# A nanobody on the helical face of a nucleotidyltransferase domain

The surface this nanobody covers is mostly one helix, with a nonpolar middle, polar and acidic side chains at either end, and a strand running alongside. It belongs to a bacterial polymerase beta nucleotidyltransferase domain-containing protein.

Target sequence: MTMTLSSEKLSRMAAYQERLQREKVDALAIRKGQALEEVQVLVGKFLLADSGITKIILFGSLARDDVSSLDSDIDLAVACSNEHFLALVAIAQDSPFKVDLVELSTADNRIKDAIAREGMVLYEK

Starting nanobody: QVQLQESGGGLVQPGGSLRLSCIASGRTSSIQAMGWFRQVPGKERTFVSGITWIGDRTYYVNSVKGRFTISRDRAKNTVYLQMNSLKPEDTAVYYCAASPKGEGDRYWGQGTQVTVSS

Backbone model:
């Protein structure tokens, strides 16, 4: 008994879709690793720029280990000196990644709740 | 090395609008971000809004989101803060700030008074 042309086409389409999904998963794993390396670079640069930093927290999809897009943000919260936030923004601008930076003392309750659920403390004085 | 001059402050009623401007001069080629801070007497200067010089990314403290809009004109080395729906708690001296690439340096203007009062 031979497979119909329609049935054979559906099988090839399923195999193609499975390969695309595996390639996406692999690319996302590489992207996540690169993002975590960049997070460490940013922490170092922030601490050099503002010795008054008391806390740096990773949150969002990278902290949840839930990276579903190649262009996902790095989400960081900082407790920095009052006048240094713009300088930290300037540092984040140089990143090859899209960095979303939040000042911890002025973060809204949604951000504070996300940090409480999933935040990864990268630095604490 | 970088000089900042603010303008556009004044007295306005609640619900009113003001537009602040800040012109940068001097060694401006390394500016990476510009923005606005504000200070109430007896309190520390706090971040209001910022914008990157390339990439056009904007930052706002939550209390001003949806009411304030930051923009810039790179050809004029100028940053703007459009302040709408002003509230009495927005009353402060507003300072322009600039941060050059890399090292965390910060430059400040002299400040412009914004007063929101009936």

Numbering runs sequentially along each chain, with no antibody scheme. All structures and binding changes here are computed, not measured. Each round mutates the nanobody and compares it with the template, meaning the best design so far.

At the start, the binder's A33 and S99 sit against the middle of the helix. CDR2 lies near target Q93 and the strand, while the binder's R45 and R106 pair with target E83.

## CDR2 and its neighbouring loops

In round 1, T to M at position 52 appears, in the prediction, to impair binding severely. The binder's T52, in CDR2, rests against target Q93. Methionine is longer and lacks the hydroxyl, but the variant cannot be placed reliably on the target, so no contacts explain the loss. The starting design remains the template.

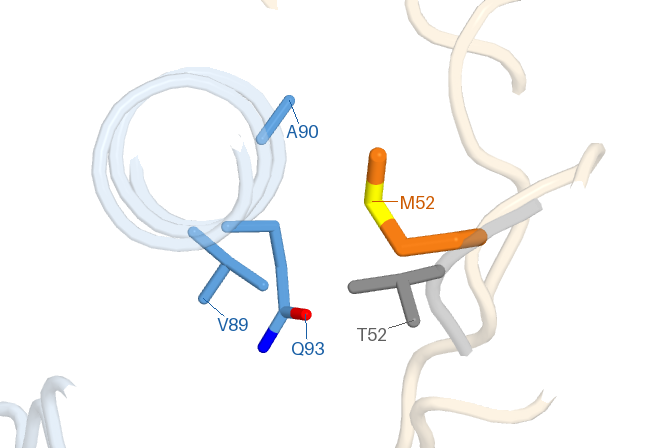
T to M at position 52 is shown near target V89, A90 and Q93, with the old side chain gray, the new one orange and target residues blue. Throughout, dashed lines are the polar contacts of just the one model drawn; only those that persist from model to model count as bonds in the text.

Carrying Y to W at position 59 and D to Y at position 105, the round 2 binder is predicted to bind far more weakly than the template. Its original Y59 leans on target V89, and D105 in CDR3 only grazes target A87. Both replacements add aromatic bulk, which may be hard to fit, but the binding mode is too uncertain to tell. Neither is kept.

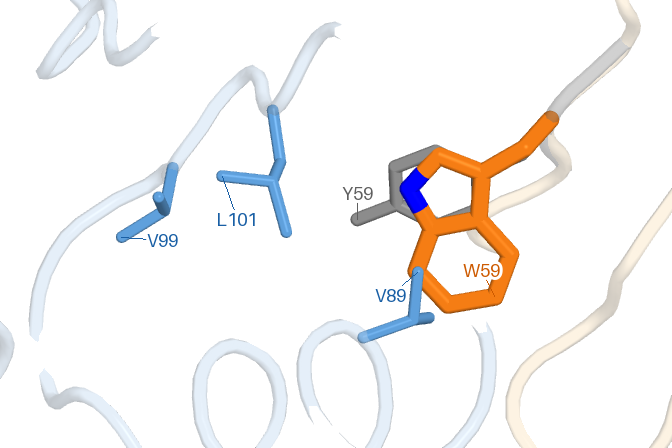
Y to W at position 59, laid onto the earlier design's pose, is shown with target V89, V99 and L101.

Round 3 combines A to I at position 33, S to N at position 99 and G to V at position 104, and the computed outcome is strongly negative. In the template, A33 touches target L86 and A90, while S99 touches target L86 and A87 and hydrogen-bonds to the latter's backbone. The binder's G104 brushes target A49 and A87. Three small residues grow at once, no dependable complex emerges, and the loss cannot be assigned to any one of them. The template stands.

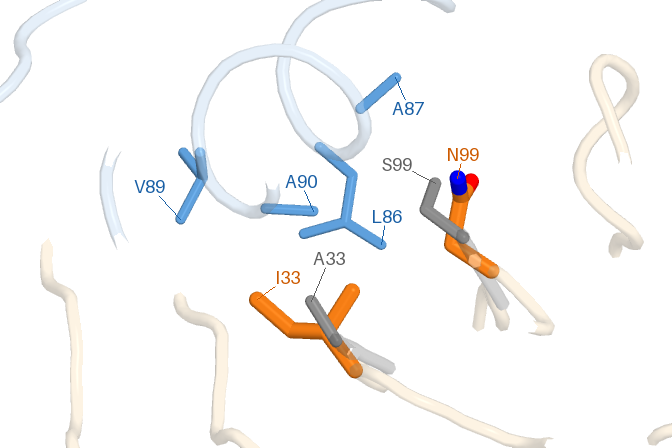
A to I at position 33 and S to N at position 99 are shown with target L86, A87, V89 and A90.

In round 4, the predicted effect of G to N at position 55, Y to V at position 59 and E to L at position 103 is a large reduction in binding. The binder's G55 and E103 make only glancing contact, with target Q93 and A49 respectively. Losing the Y59 ring that covers target V89 is one plausible cause, though the variant has no trustworthy placement to check. All three are dropped.

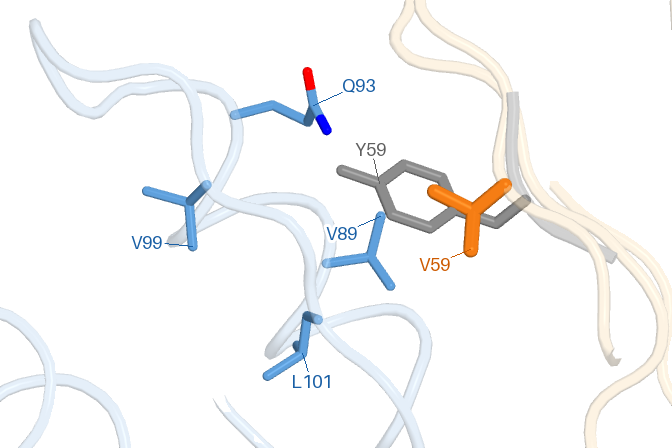
Y to V at position 59 is shown with target V89, Q93, V99 and L101.

## The acidic ends of the helix

Introduce Q to E at position 32, I to S at position 54 and R to N at position 57, as round 5 does, and the model gives a steep decline in binding. The binder's Q32, in CDR1, hydrogen-bonds to target D94, whereas E32 puts a negative charge beside that aspartate. S54 still hydrogen-bonds to target Q93, but N57 gives up the arginine's contact with target K98 and its bond to the backbone of target V99. Elsewhere, the binder's K65 gains a bond to the backbone of target T106, and R106 loses one to target H84. Charge repulsion is a likely contributor, though it is not isolated. The template is unchanged.

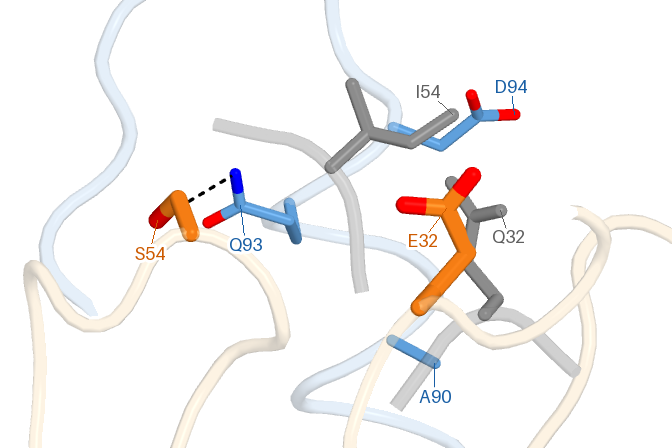
Q to E at position 32 and I to S at position 54 are shown with target A90, Q93 and D94.

In round 6, Q to K at position 32, G to V at position 104 and R to N at position 106 appear to improve predicted binding. K32 stays against target A90 and forms a salt bridge with target D94, although the binder's K101 loses contact there. V104 turns a faint touch on target A49 into proper packing. N106 trades the arginine's salt bridge with target E83, and its contacts with target H84 and A87, for a hydrogen bond to the E83 backbone. The contrast with round 5 suggests that position 32 benefits from complementing the target's charge, but the credit belongs to the set. This becomes the template.

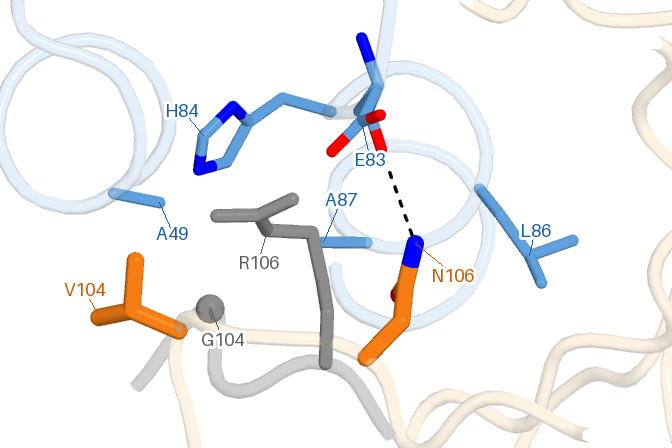
R to N at position 106 and G to V at position 104 are shown with target A49, E83, H84, L86 and A87.

## The middle of the helix and its flanks

With A to V at position 33 and N to G at position 106, the round 7 binder is expected to bind much less well than the template. V33 retains target L86 and A90 and adds V89, a seemingly good nonpolar match. G106, however, loses the bond to the backbone of target E83 and holds no lasting contact. The binder's R57 and Y59 also lose their respective contacts with target D73 and L101. Glycine may loosen CDR3, though the two mutations are not separated, and neither is kept.

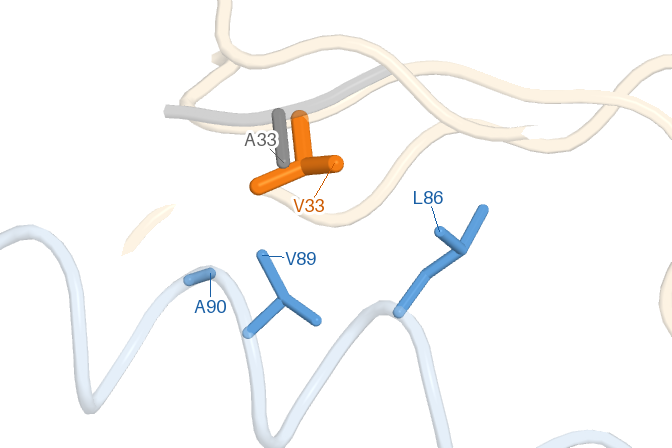
A to V at position 33 is shown with target L86, V89 and A90.

Round 8 tries A to F at position 33, R to M at position 57 and A to V at position 98, with a sharply negative computed outcome. In this template, R57 forms salt bridges with target D73 and D100, which methionine cannot do. Phenylalanine puts a large ring where A33 meets target L86 and A90, and valine enlarges a CDR3 residue that just reaches target L86. Crowding is possible, but the complex is too uncertain to show it. The template stays.

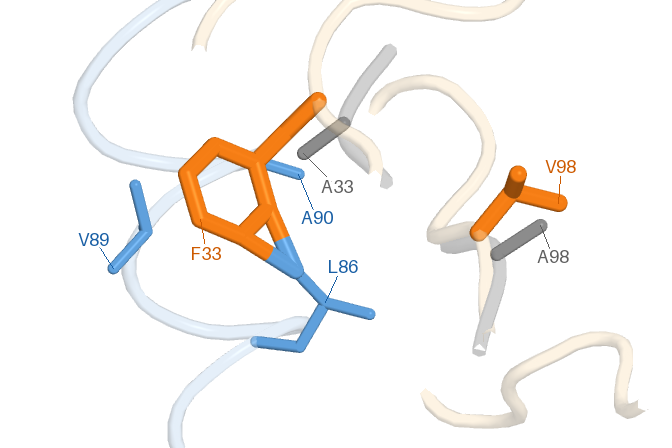
A to F at position 33 and A to V at position 98 are shown with target L86, V89 and A90.

In round 9, the modelled effect of G to R at position 35, G to T at position 50 and T to D at position 52 is a large drop in binding. Both binder glycines lie at the edge of contact with target L86, and T52 here touches and hydrogen-bonds to target Q93. The glycines may leave room for the leucine, and burying an arginine beside it would probably be costly. With no reliable placement this remains an inference, and the mutations are discarded.

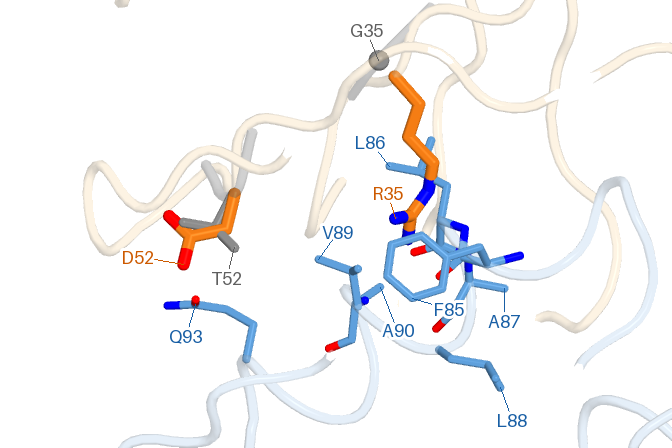
G to R at position 35 and T to D at position 52, laid onto the earlier design's pose, are shown with target F85 through A90 and Q93.

Introduce Y to W at position 59 and S to R at position 99 in round 10, and predicted binding falls a long way. The template's Y59 nestles among target F85, V89 and L101, while S99 touches target L86 and bonds to the backbone of target A87. Arginine is a long, charged replacement for so small a residue. Tryptophan at 59 has now twice accompanied an unresolved binding mode, though never alone. Neither mutation goes forward.

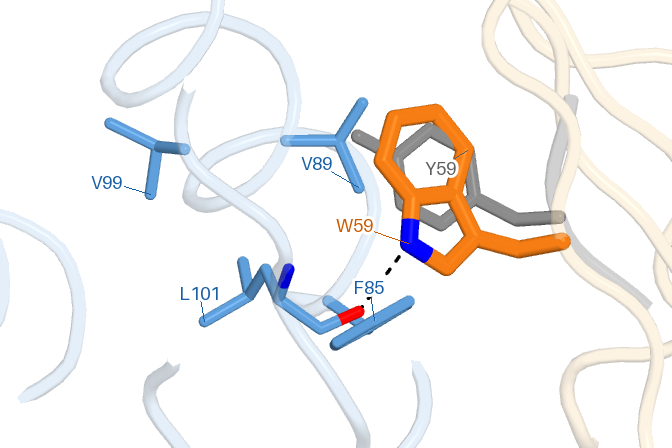
Y to W at position 59 is shown with target F85, V89, V99 and L101.

In round 11, A to I at position 33 appears to improve binding in the model. Isoleucine keeps alanine's contacts with target L86 and A90 and extends to V89. Around it, the binder's F47 gains target L86, and R57 shifts from target D73 toward Q93. Its R45 no longer packs against target E83, and I54 loses a backbone bond to target Q93. This single mutation earns the credit, probably by filling the nonpolar patch more fully, and joins the template. Valine reached the same three residues in round 7, which casts more suspicion on that round's G106.

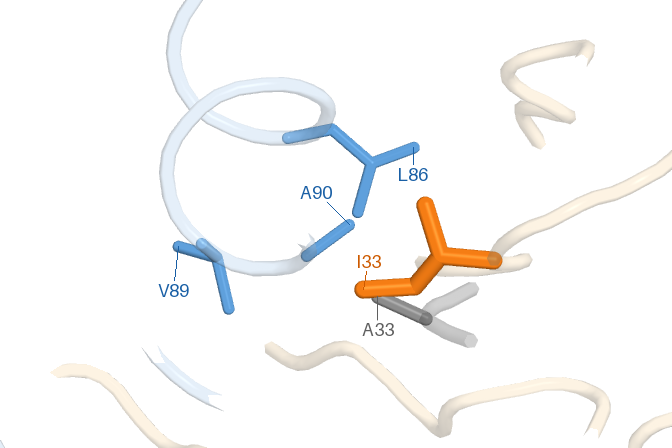
A to I at position 33 is shown with target L86, V89 and A90.

Carrying S to N at position 99, the round 12 binder is predicted to bind about as well as the template. Serine now touches only target L86, and asparagine adds target A87 without a clear benefit, so serine stays. Each mutation from round 3 has now been tolerated in another setting, so that loss seems to reflect the combination or its background.

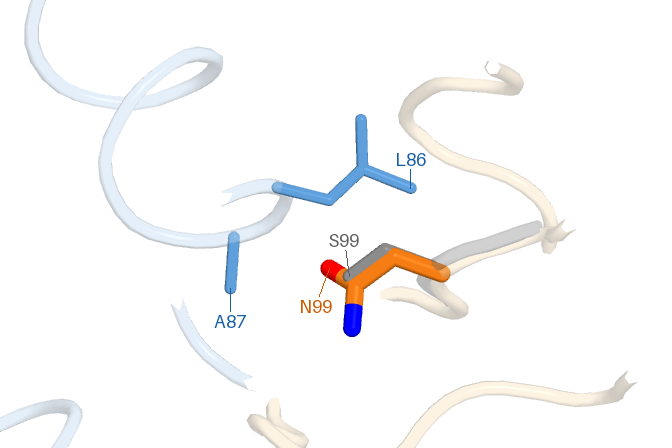
S to N at position 99 is shown with target L86 and A87.

## The CDR2 and CDR3 rims

Round 13 pairs T to M at position 52 with R to N at position 57, and the computed outcome is positive for binding. M52 keeps threonine's contact with target Q93 and reaches target A90. N57 only skims target Q93, where arginine packed and bonded to the backbone, and the binder's R45 settles back against target E83. Both mutations enter the template, although each appeared earlier in a losing round, methionine by itself. Perhaps the shorter residue at 57 makes room for it, or the changes at 32 and 33 alter the fit. The contacts do not decide between these.

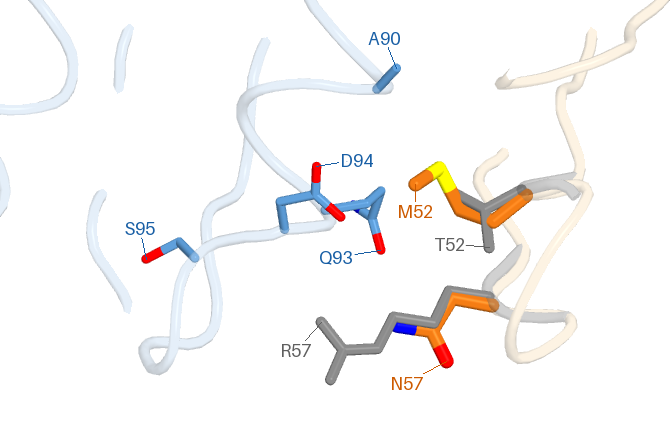
T to M at position 52 and R to N at position 57 are shown with target A90, Q93, D94 and S95.

In round 14, the expected effect of I to M at position 33, V to L at position 104 and N to K at position 106 is a major reduction in binding. The template's I33 covers target L86, V89 and A90, V104 now fits against target D50, H84 and A87, and N106 bonds to the backbone of target E83. All three replacements reach farther and may disturb these fits, but the variant gives no credible complex to inspect. The template is retained.

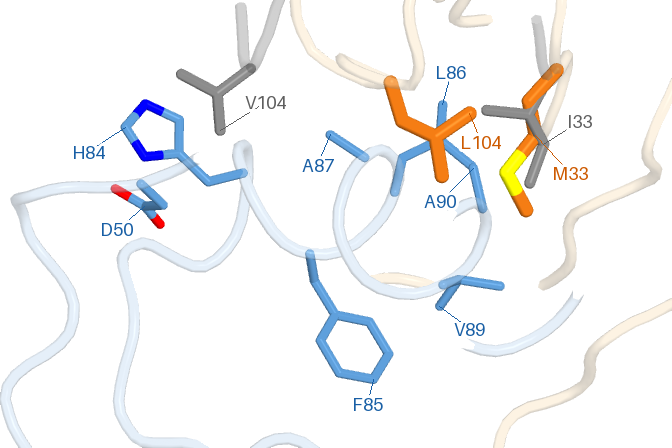
V to L at position 104 and I to M at position 33, laid onto the earlier design's pose, are shown with target D50, H84, F85, L86, A87, V89 and A90.

Introduce T to V at position 58, E to K at position 103 and N to F at position 106 in round 15, and the prediction is a heavy decline in binding. The binder's T58 and E103 scarcely reach target Q93 and A87, respectively. Phenylalanine cannot reproduce the asparagine side chain's hydrogen bonding near target E83, making it a reasonable suspect, though the variant's placement is unresolved. None is adopted.

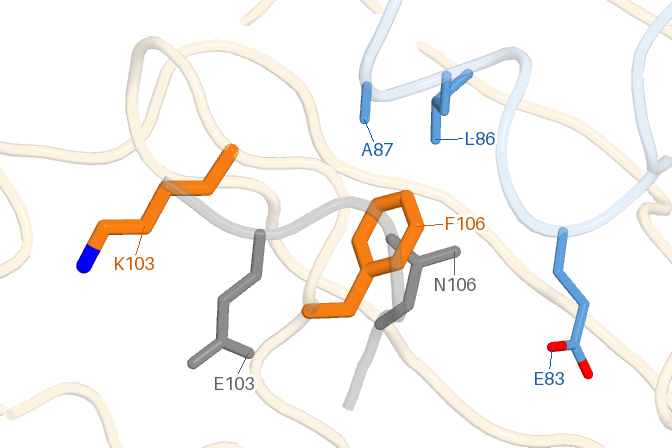
N to F at position 106 and E to K at position 103 are shown with target E83, L86 and A87.

## The whole interface

The best design comes from round 13 and carries K32, I33, M52, N57, V104 and N106. It is predicted to bind far better than the starting nanobody, with a confidently modelled interface.

Final nanobody: QVQLQESGGGLVQPGGSLRLSCIASGRTSSIKIMGWFRQVPGKERTFVSGIMWIGDNTYYVNSVKGRFTISRDRAKNTVYLQMNSLKPEDTAVYYCAASPKGEVDNYWGQGTQVTVSS

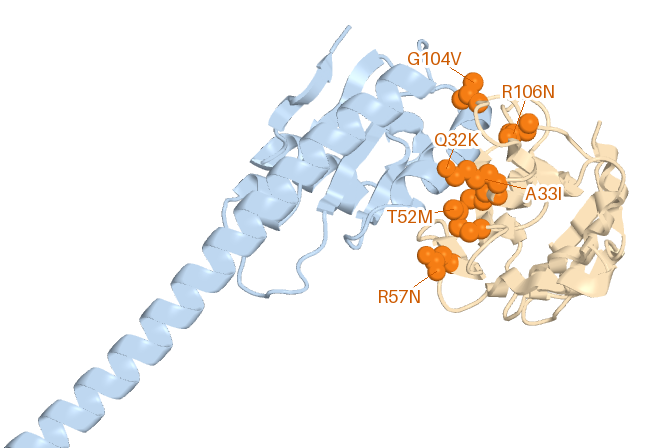
The final complex is shown with the target pale blue, the binder pale orange and side chains that differ from the start as orange spheres.

The predictions favor a close nonpolar fit over target L86, V89 and A90, with isoleucine at binder position 33 the one improvement isolated. Methionine at 52 extends that cover, but is favored only in the later template alongside N57. The binder's Y59 packs against target V89 and L101 and hydrogen-bonds along the strand, framework F37 and F47 flank target L86, and V104 supplies compact packing near target H84 and A87.

At the acidic ends, the predictions favor a positive residue at binder position 32, facing target D94. Target E83 is met by the binder's R45 salt bridge, W108 packing and a hydrogen bond from N106. Position 99 accepts a small polar side chain, either serine or asparagine.

The changes to avoid, on evidence from combined mutations, are a negative charge at binder position 32, large side chains at 35 or 99, phenylalanine or methionine at 33, replacing Y59 or the glycine at 50, and glycine, lysine or phenylalanine at 106.